Designing a minibinder against ATP synthase mitochondrial F1 complex assembly factor 1

The binder covered an exposed strand edge of the target, the sheet face beside it, and neighboring parts of a helix and several loops. The target was ATP synthase mitochondrial F1 complex assembly factor 1 from Pentapetalae, possibly a single domain of it. All structures and binding outcomes here were computer predictions, not measurements.

Target sequence: MKTKLYHLLEHRAADCRYFVIPVWKGSGYTTMFMQVQMPHILFTGLEDYKARGTQAAPYFTVSHYKEFAETKDLVLIRGDIVFVNKLTDSEAKWLLETAQSFYLNDTRYKLVERFNKKTSEFDFKDVLRALDMPVM

Starting binder, 67 residues: KRNFLLIEFDDPDSDLKTEKHQDPNHISIRLVDKGKVLEINVTNEEGITSEEFDRVFERVKEFLRSV

In silico complex, binder last:
């Protein structure tokens, strides 16, 4: 990740710490609850979070390393899949890229802001439409 | 437990060139910076371990420090 994009992500994450992202599973989707605690991002099953709150273990964690940000214009990103029966490698990669798109794309970030700042106006169907997923 | 590394290098003005492929059984990384080359190929038919991935991640950092 380029340093300028990391700084935008870090700034926006400080203002909007939470989001929800559907992961397609073939016949439907499961929803991930995203907690952004830079330099870390935590992804938990939404139903697990609703049942256990802060005691729900993340399925997938992302860590950012800024050591080369000034010298190489580079932030290294490492993802760790904690429960391999909950997310495949391709699903986790897609989930990270999708989370980045919601925080770094100005139009998509409006949905993130609405979720965090105007939650009563948030409609998950808008997330499904942004991802071209079936709206049921 | 599985791990992956994402390095973003799609800037044509960058001196750092990268080729990366990763699946559950393979890690292939090639980094070129300032005429120096790092090439890593790890295969484990039982699946890449966290220890193997940690070692790859540290080798990438060591290369980037050296150039």
């Amino acid at each position: 990740m380029k340093t300028k994009l990391y700084h935008l992500l870090e700034h926006r994450a400080a203002d909007c710490r939470y989001f929800v992202i559907p992961v397609w599973k073939g016949s439907g989707y499961t929803t991930m609850f995203m907690q952004v605690q830079m330099p870390h991002i935590l992804f938990t099953g939404l139903e697990d979070y609703k049942a256990r709150g802060t005691q729900a273990a993340p399925y997938f964690t992302v860590s950012h390393y800024k050591e080369f940000a000034e010298t190489k214009d580079l932030v290294l990103i490492r993802g760790d899949i904690v429960f391999v029966n909950k997310l495949t490698d391709s699903e986790a990669k897609w989930l990270l890229e999708t989370a980045q798109s919601f925080y770094l794309n100005d139009t998509r970030y409006k949905l993130v802001e609405r979720f965090n700042k105007k939650t009563s106006e948030f409609d998950f169907k808008d997330v499904l439409r942004a991802l071209d997923m079936p709206v049921m | 437990k599985r791990n992956f590394l994402l390095i973003e290098f799609d800037d044509p003005d960058s001196d750092l060139k990268t080729e990366k492929h990763q699946d559950p059984n393979h890690i292939s990384i090639r980094l070129v910076d300032k005429g120096k080359v790092l090439e890593i190929n790890v295969t484990n038919e039982e699946g890449i371990t966290s220890e193997e991935f940690d070692r790859v991640f540290e080798r990438v950092k060591e290369f980037l420090r050296s150039v």

The binder's first strand paired with target I77 and G79, while its helix lay across target Y65, F68, L76 and R78. Each candidate added binder mutations to the working design, the best so far, and was compared with it.

The first candidate was N3→R/L5→P/L6→F. Binder N3 and L5 had only grazed the target, while L6 made a backbone hydrogen bond to target I77. The set was predicted to underperform the working design. The pose shifted: R3 formed a salt bridge with target D80, F6 bonded to target G79, and binder E8 took over I77. Proline lacks a backbone NH and may have pushed the strand out of register.

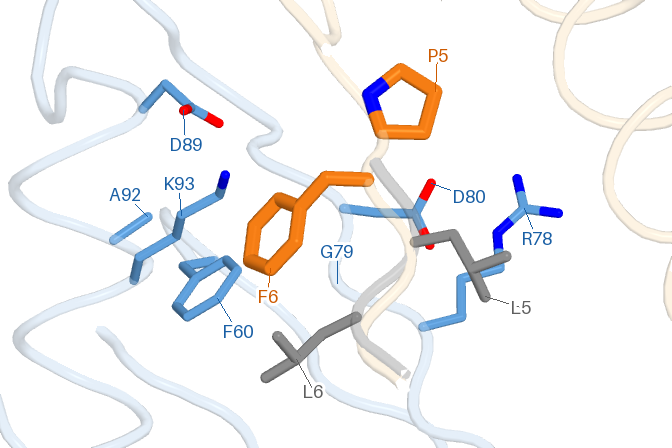
L6→F and L5→P near target F60 and G79, with the old binder overlaid on the new pose, old side chains gray, new ones orange and target residues blue. Only one of the repeated predictions is pictured each time, with dashes for its possible hydrogen bonds; the text follows the consensus of the predictions, so the two can differ.

In F9→T/F57→Y, binder F9 had rested on target L74, and F57 on target Y65, L76 and R78. The variant was predicted to bind less tightly. T9 made only glancing contact, while Y57 kept all its partners. Its hydroxyl may have suited that largely nonpolar site poorly, though neither mutation was tested alone.

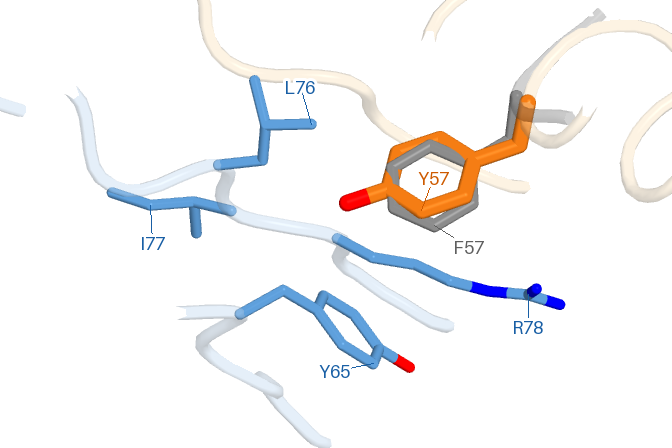
F57→Y beside target Y65, L76 and R78.

E8→V/F9→I/F53→Y changed residues that had brushed target L74, packed on it, and packed on target R78, respectively. All told, predicted binding was about the same. V8 and I9 only skimmed the target and Y53 lost steady contact, suggesting that neither original phenylalanine was essential.

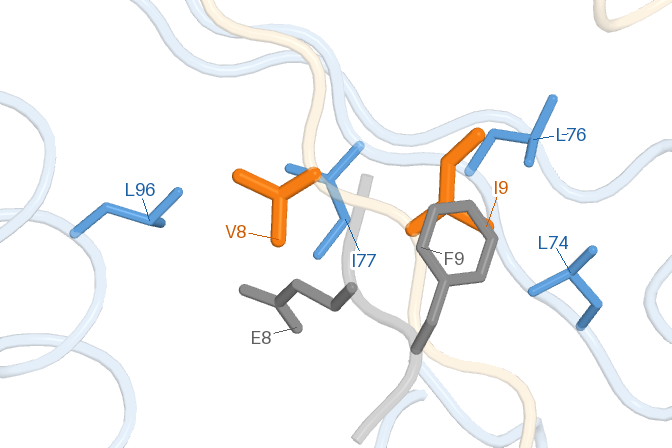
F9→I and E8→V near target L74 and L76, with the old binder overlaid on the new pose.

In N3→Q/L31→I, binder N3 had lightly touched target R78, G79 and D80, and L31 had no steady contact. Against the working design, the variant was predicted to bind tighter, and it was carried forward. Q3 packed on target D80, binder E8 formed a salt bridge with target K93, and binder L16 met target L74. I31 stayed off the interface but may have adjusted the fold, so credit could not be assigned.

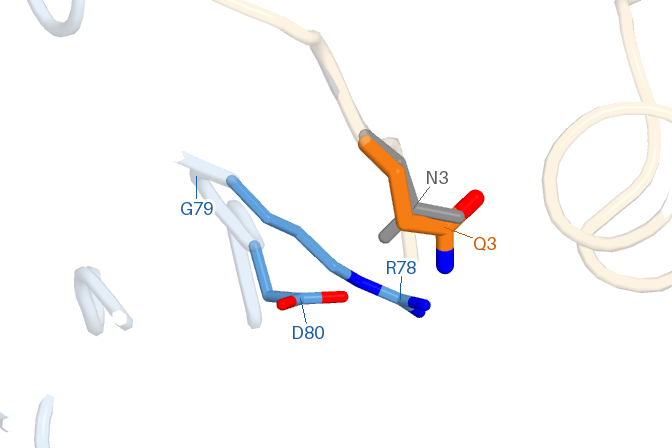
N3→Q beside target R78, G79 and D80.

D11→A/L16→K/D54→T replaced salt bridges to target K2 and R78, from D11 and D54, and the packing of L16 on target L74. Binding was expected to decrease. A11 lost contact, K16 lay against target K72 and hydrogen bonded to its backbone, and T54 hydrogen bonded to R78. Removing acids and adding a lysine probably suited this basic surface poorly.

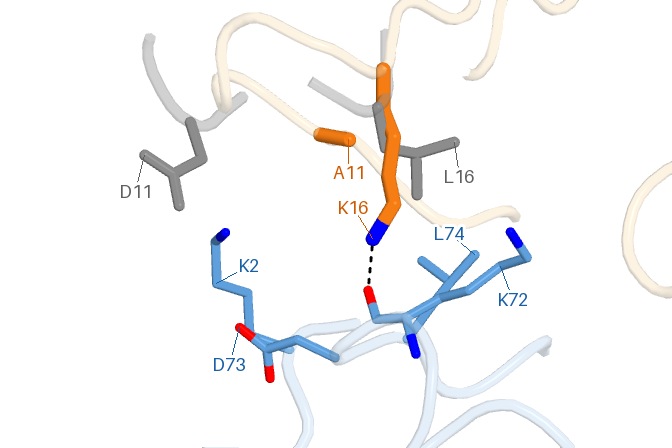
L16→K and D11→A near target K2, K72 and L74.

In F9→N/T43→S, binder F9 had packed on target K2 and L74, while T43 had no steady contact. The pair was predicted to outperform the working design and replaced it. N9 only grazed K2, and S43 stayed clear. Binder I7, L64 and R65 gained packing on target L74, K72 and E67, respectively, although the E8 salt bridge disappeared. The smaller loop residue may have let the binder settle closer.

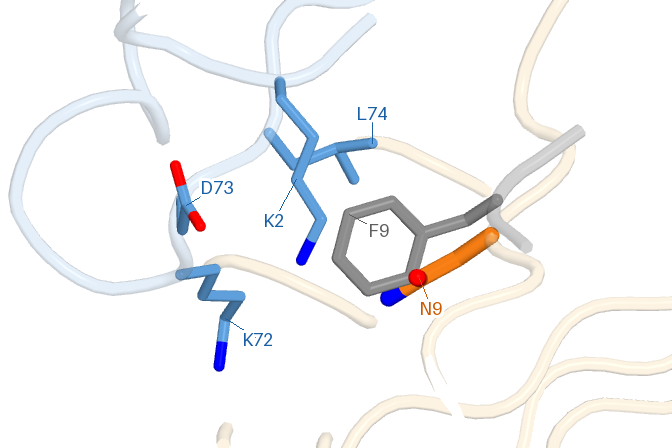
F9→N near target K2 and L74.

L5→K/D33→N/D54→V altered a residue grazing target L76 and I77, and two acids paired with target K72 and R78. The variant was predicted to bind far less tightly. No reliable pose emerged, but lost charge pairing and an added positive charge were plausible causes.

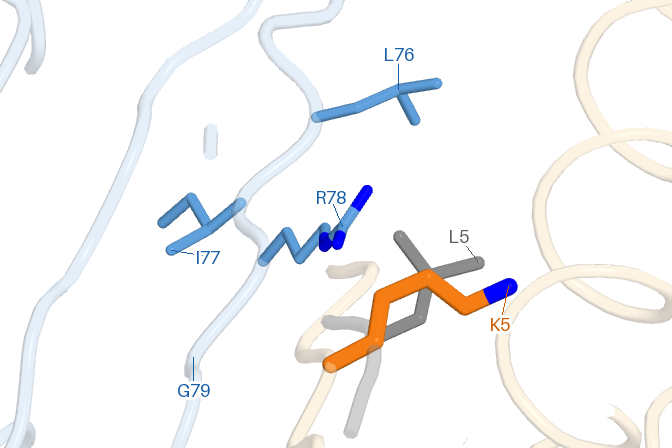
L5→K by target L76, I77 and R78.

In I7→M/L64→Y, binder I7 had touched target L74 and L76, and L64 had nestled against target F68, K72 and L76. Overall, modelled binding was much weaker. M7 kept only L76, while Y64 packed on F68 and L74. The ring was probably too bulky for leucine's place.

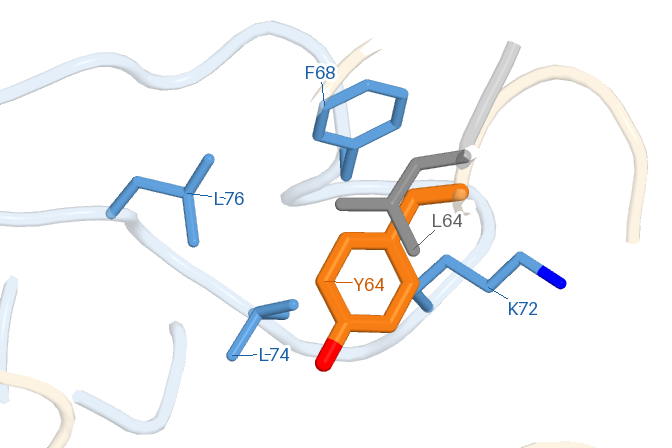
L64→Y among target F68, K72, L74 and L76.

Q3→F/N9→Y/L64→F replaced light contacts near target D80 and K2, along with the same leucine. The variant was predicted to bind more weakly than the working design. F3 packed on target D80 and Y9 on target K2 and L74, but F64, like tyrosine, traded target K72 and L76 for L74. The added packing apparently could not offset a poorer fit.

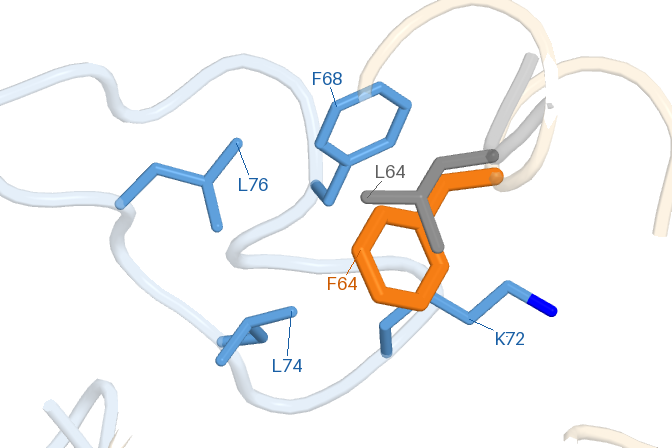
L64→F among target F68, K72, L74 and L76.

In F57→L/L64→Q, both original helix residues had shared target L76, with F57 also on target Y65 and L64 on target F68 and K72. Binding was expected to fall sharply. L57 kept only Y65, while Q64 kept F68 and hydrogen bonded to target T71. Neither reached L76, so lost hydrophobic packing was a likely cause.

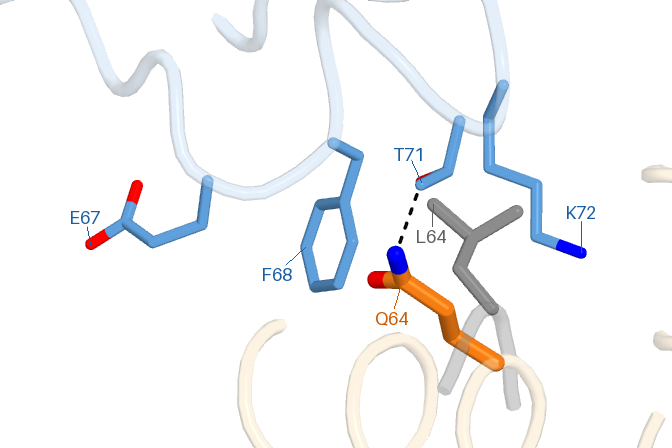
L64→Q near target F68, T71 and K72, with the old binder overlaid on the new pose.

Q3→E/L64→D put acids in place of the glutamine skimming target D80 and the leucine on target F68, K72 and L76. The set was predicted to fall far short of the working design. Its pose was uncertain, but E3 could have repelled D80, and burying D64 against nonpolar residues would have been costly.

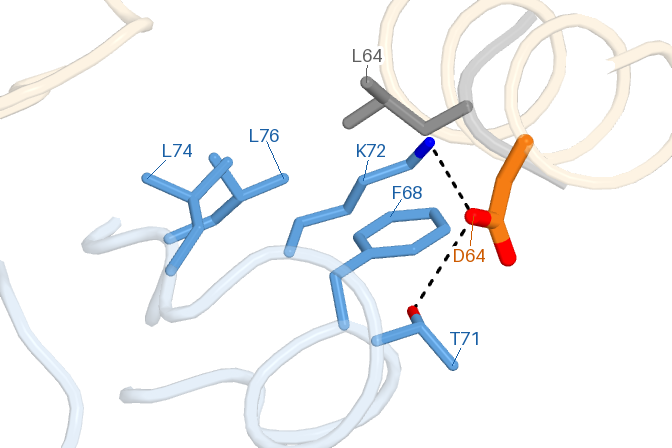
L64→D by target F68, K72 and L76.

In L6→F/F53→W, binder L6 had bonded to target I77 and packed on it and L96, while F53 lay on target R78. The variant was predicted to bind less tightly. Both replacements kept those contacts, and F6 added target K93, but binder I7 lost target L74. The larger rings may have nudged the binder aside.

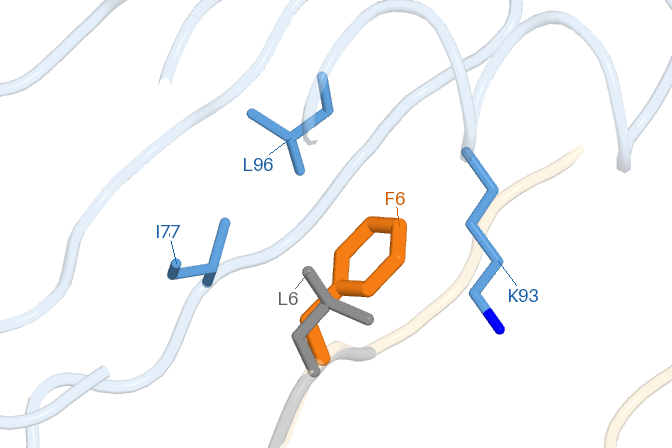
L6→F beside target I77, K93 and L96.

In F4→Y/D54→E, binder F4 had bonded to target G79 and packed on it and F60, I81, A92 and K93, while D54 paired with target R78. On balance, predicted binding was essentially unchanged. Y4 kept only F60 and G79, including the backbone bond, and E54 kept the salt bridge. These may have been the contacts that mattered most.

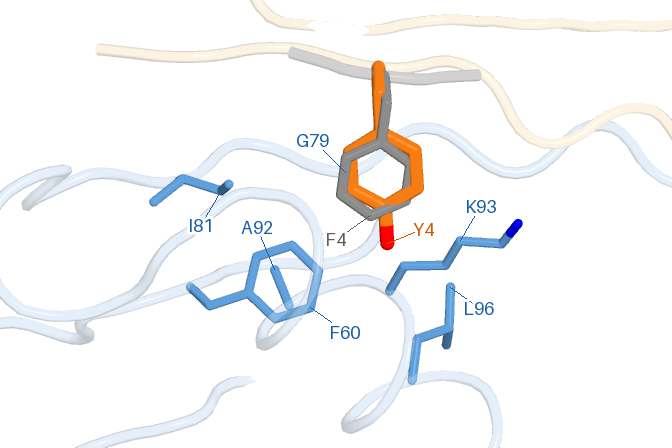
F4→Y among target F60, G79, I81, A92 and K93.

In Q3→N/K17→Q, binder Q3 had brushed target R78, G79 and D80, and K17 had no steady contact. The variant and the working design were predicted to bind about equally. N3 hydrogen bonded to D80 and Q17 stayed clear, suggesting that either amide served at position 3.

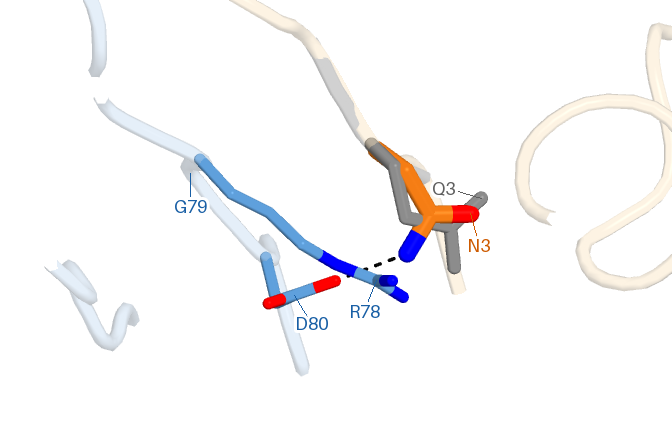
Q3→N beside target R78, G79 and D80.

F57→Y/L64→M revisited the phenylalanine on target Y65 and L76 and the leucine on target F68, K72 and L76. Binding was expected to drop steeply. Y57 kept its partners, but M64 exchanged L76 for L74, and binder F4, I7 and R65 each lost some packing. The changes may have unsettled the binder's seating.

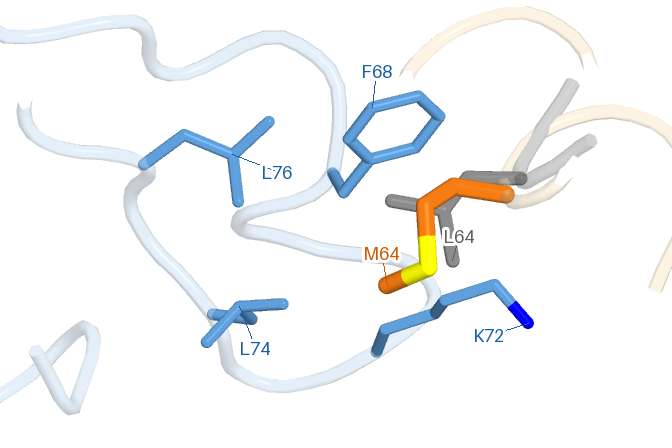
L64→M among target F68, K72, L74 and L76.

L64→M/R65→K changed that leucine and the arginine that packed on target F68 and paired with target E67. The pair was predicted to underperform the working design. K65 preserved the salt bridge and F68 contact, while M64 again missed target L76, which pointed to leucine's branched shape as the better fit.

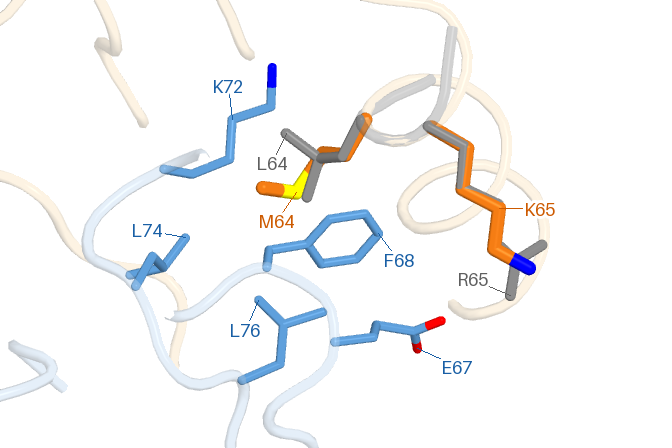
L64→M and R65→K near target E67, F68 and L76.

In K1→M/Q3→N/P24→A, binder K1 had packed on target V82, while Q3 and P24 had grazed target D80 and D89. The variant was predicted to bind more tightly and became the working design. M1 packed on target D89 and K93, N3 hydrogen bonded to D80, and A24 made no steady contact. Because Q3→N had appeared in a neutral candidate, the gain more likely came from M1's new packing or from A24.

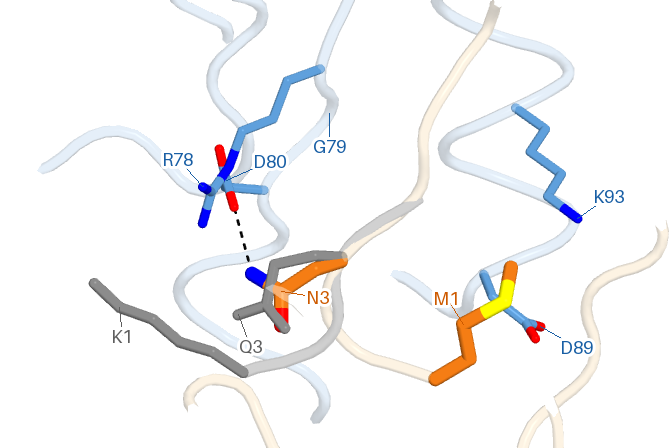
K1→M and Q3→N near target D80, D89 and K93, with the old binder overlaid on the new pose.

In Q22→V/F57→I, binder Q22 had brushed target K93, and F57 had packed on target Y65, L76 and R78. All told, predicted binding was far weaker. V22 lost contact, and I57, like leucine earlier, missed L76, probably because it lacked the ring's reach.

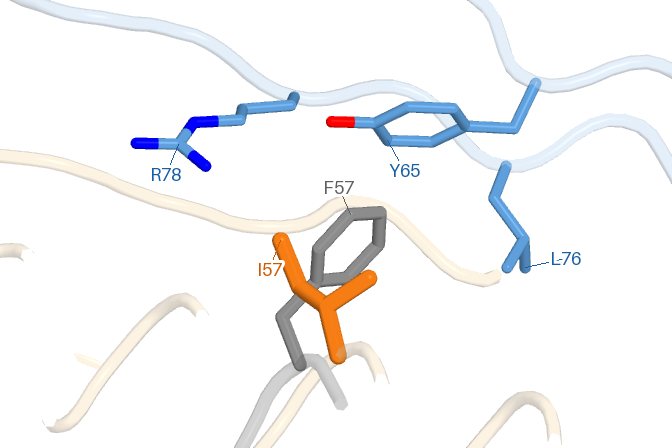
F57→I beside target Y65, L76 and R78.

The best design carried K1→M/F9→N/P24→A/L31→I/T43→S, with position 3 back at asparagine. It was predicted to bind far better than the start, with a confidently modelled interface.

Final binder: MRNFLLIENDDPDSDLKTEKHQDANHISIRIVDKGKVLEINVSNEEGITSEEFDRVFERVKEFLRSV

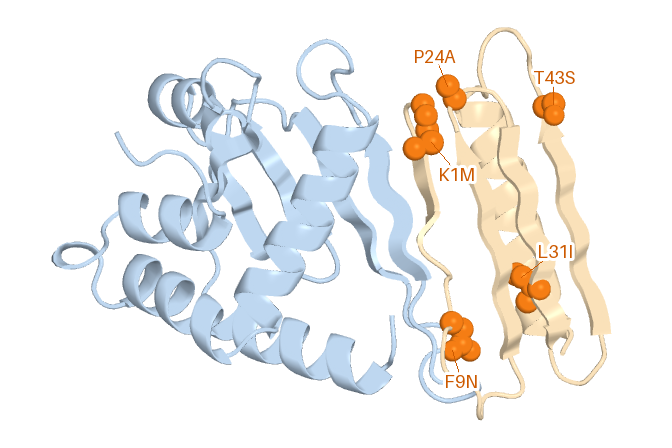
The final complex, with the target pale blue, the binder pale orange and side chains differing from the start as orange spheres.

The predictions favored a binder strand whose R2, F4 and L6 paired by backbone with target I81, G79 and I77, with an aromatic at position 4 against target F60 and leucine at 6 against target L96. On the binder helix, they favored F57 and L64 together covering target L76 and its neighbors Y65 and F68. Every candidate changing either residue lost ground, though always alongside other mutations.

Around that core, the favored designs kept acids at binder positions 11, 33 and 54 facing target K2, K72 and R78, and arginine at 65 facing target E67. They also had methionine at position 1 and small amides at 3 and 9. The predictions argued against proline in the pairing strand, removing those acids, larger rings at position 6, and aromatic, polar or unbranched replacements for L64.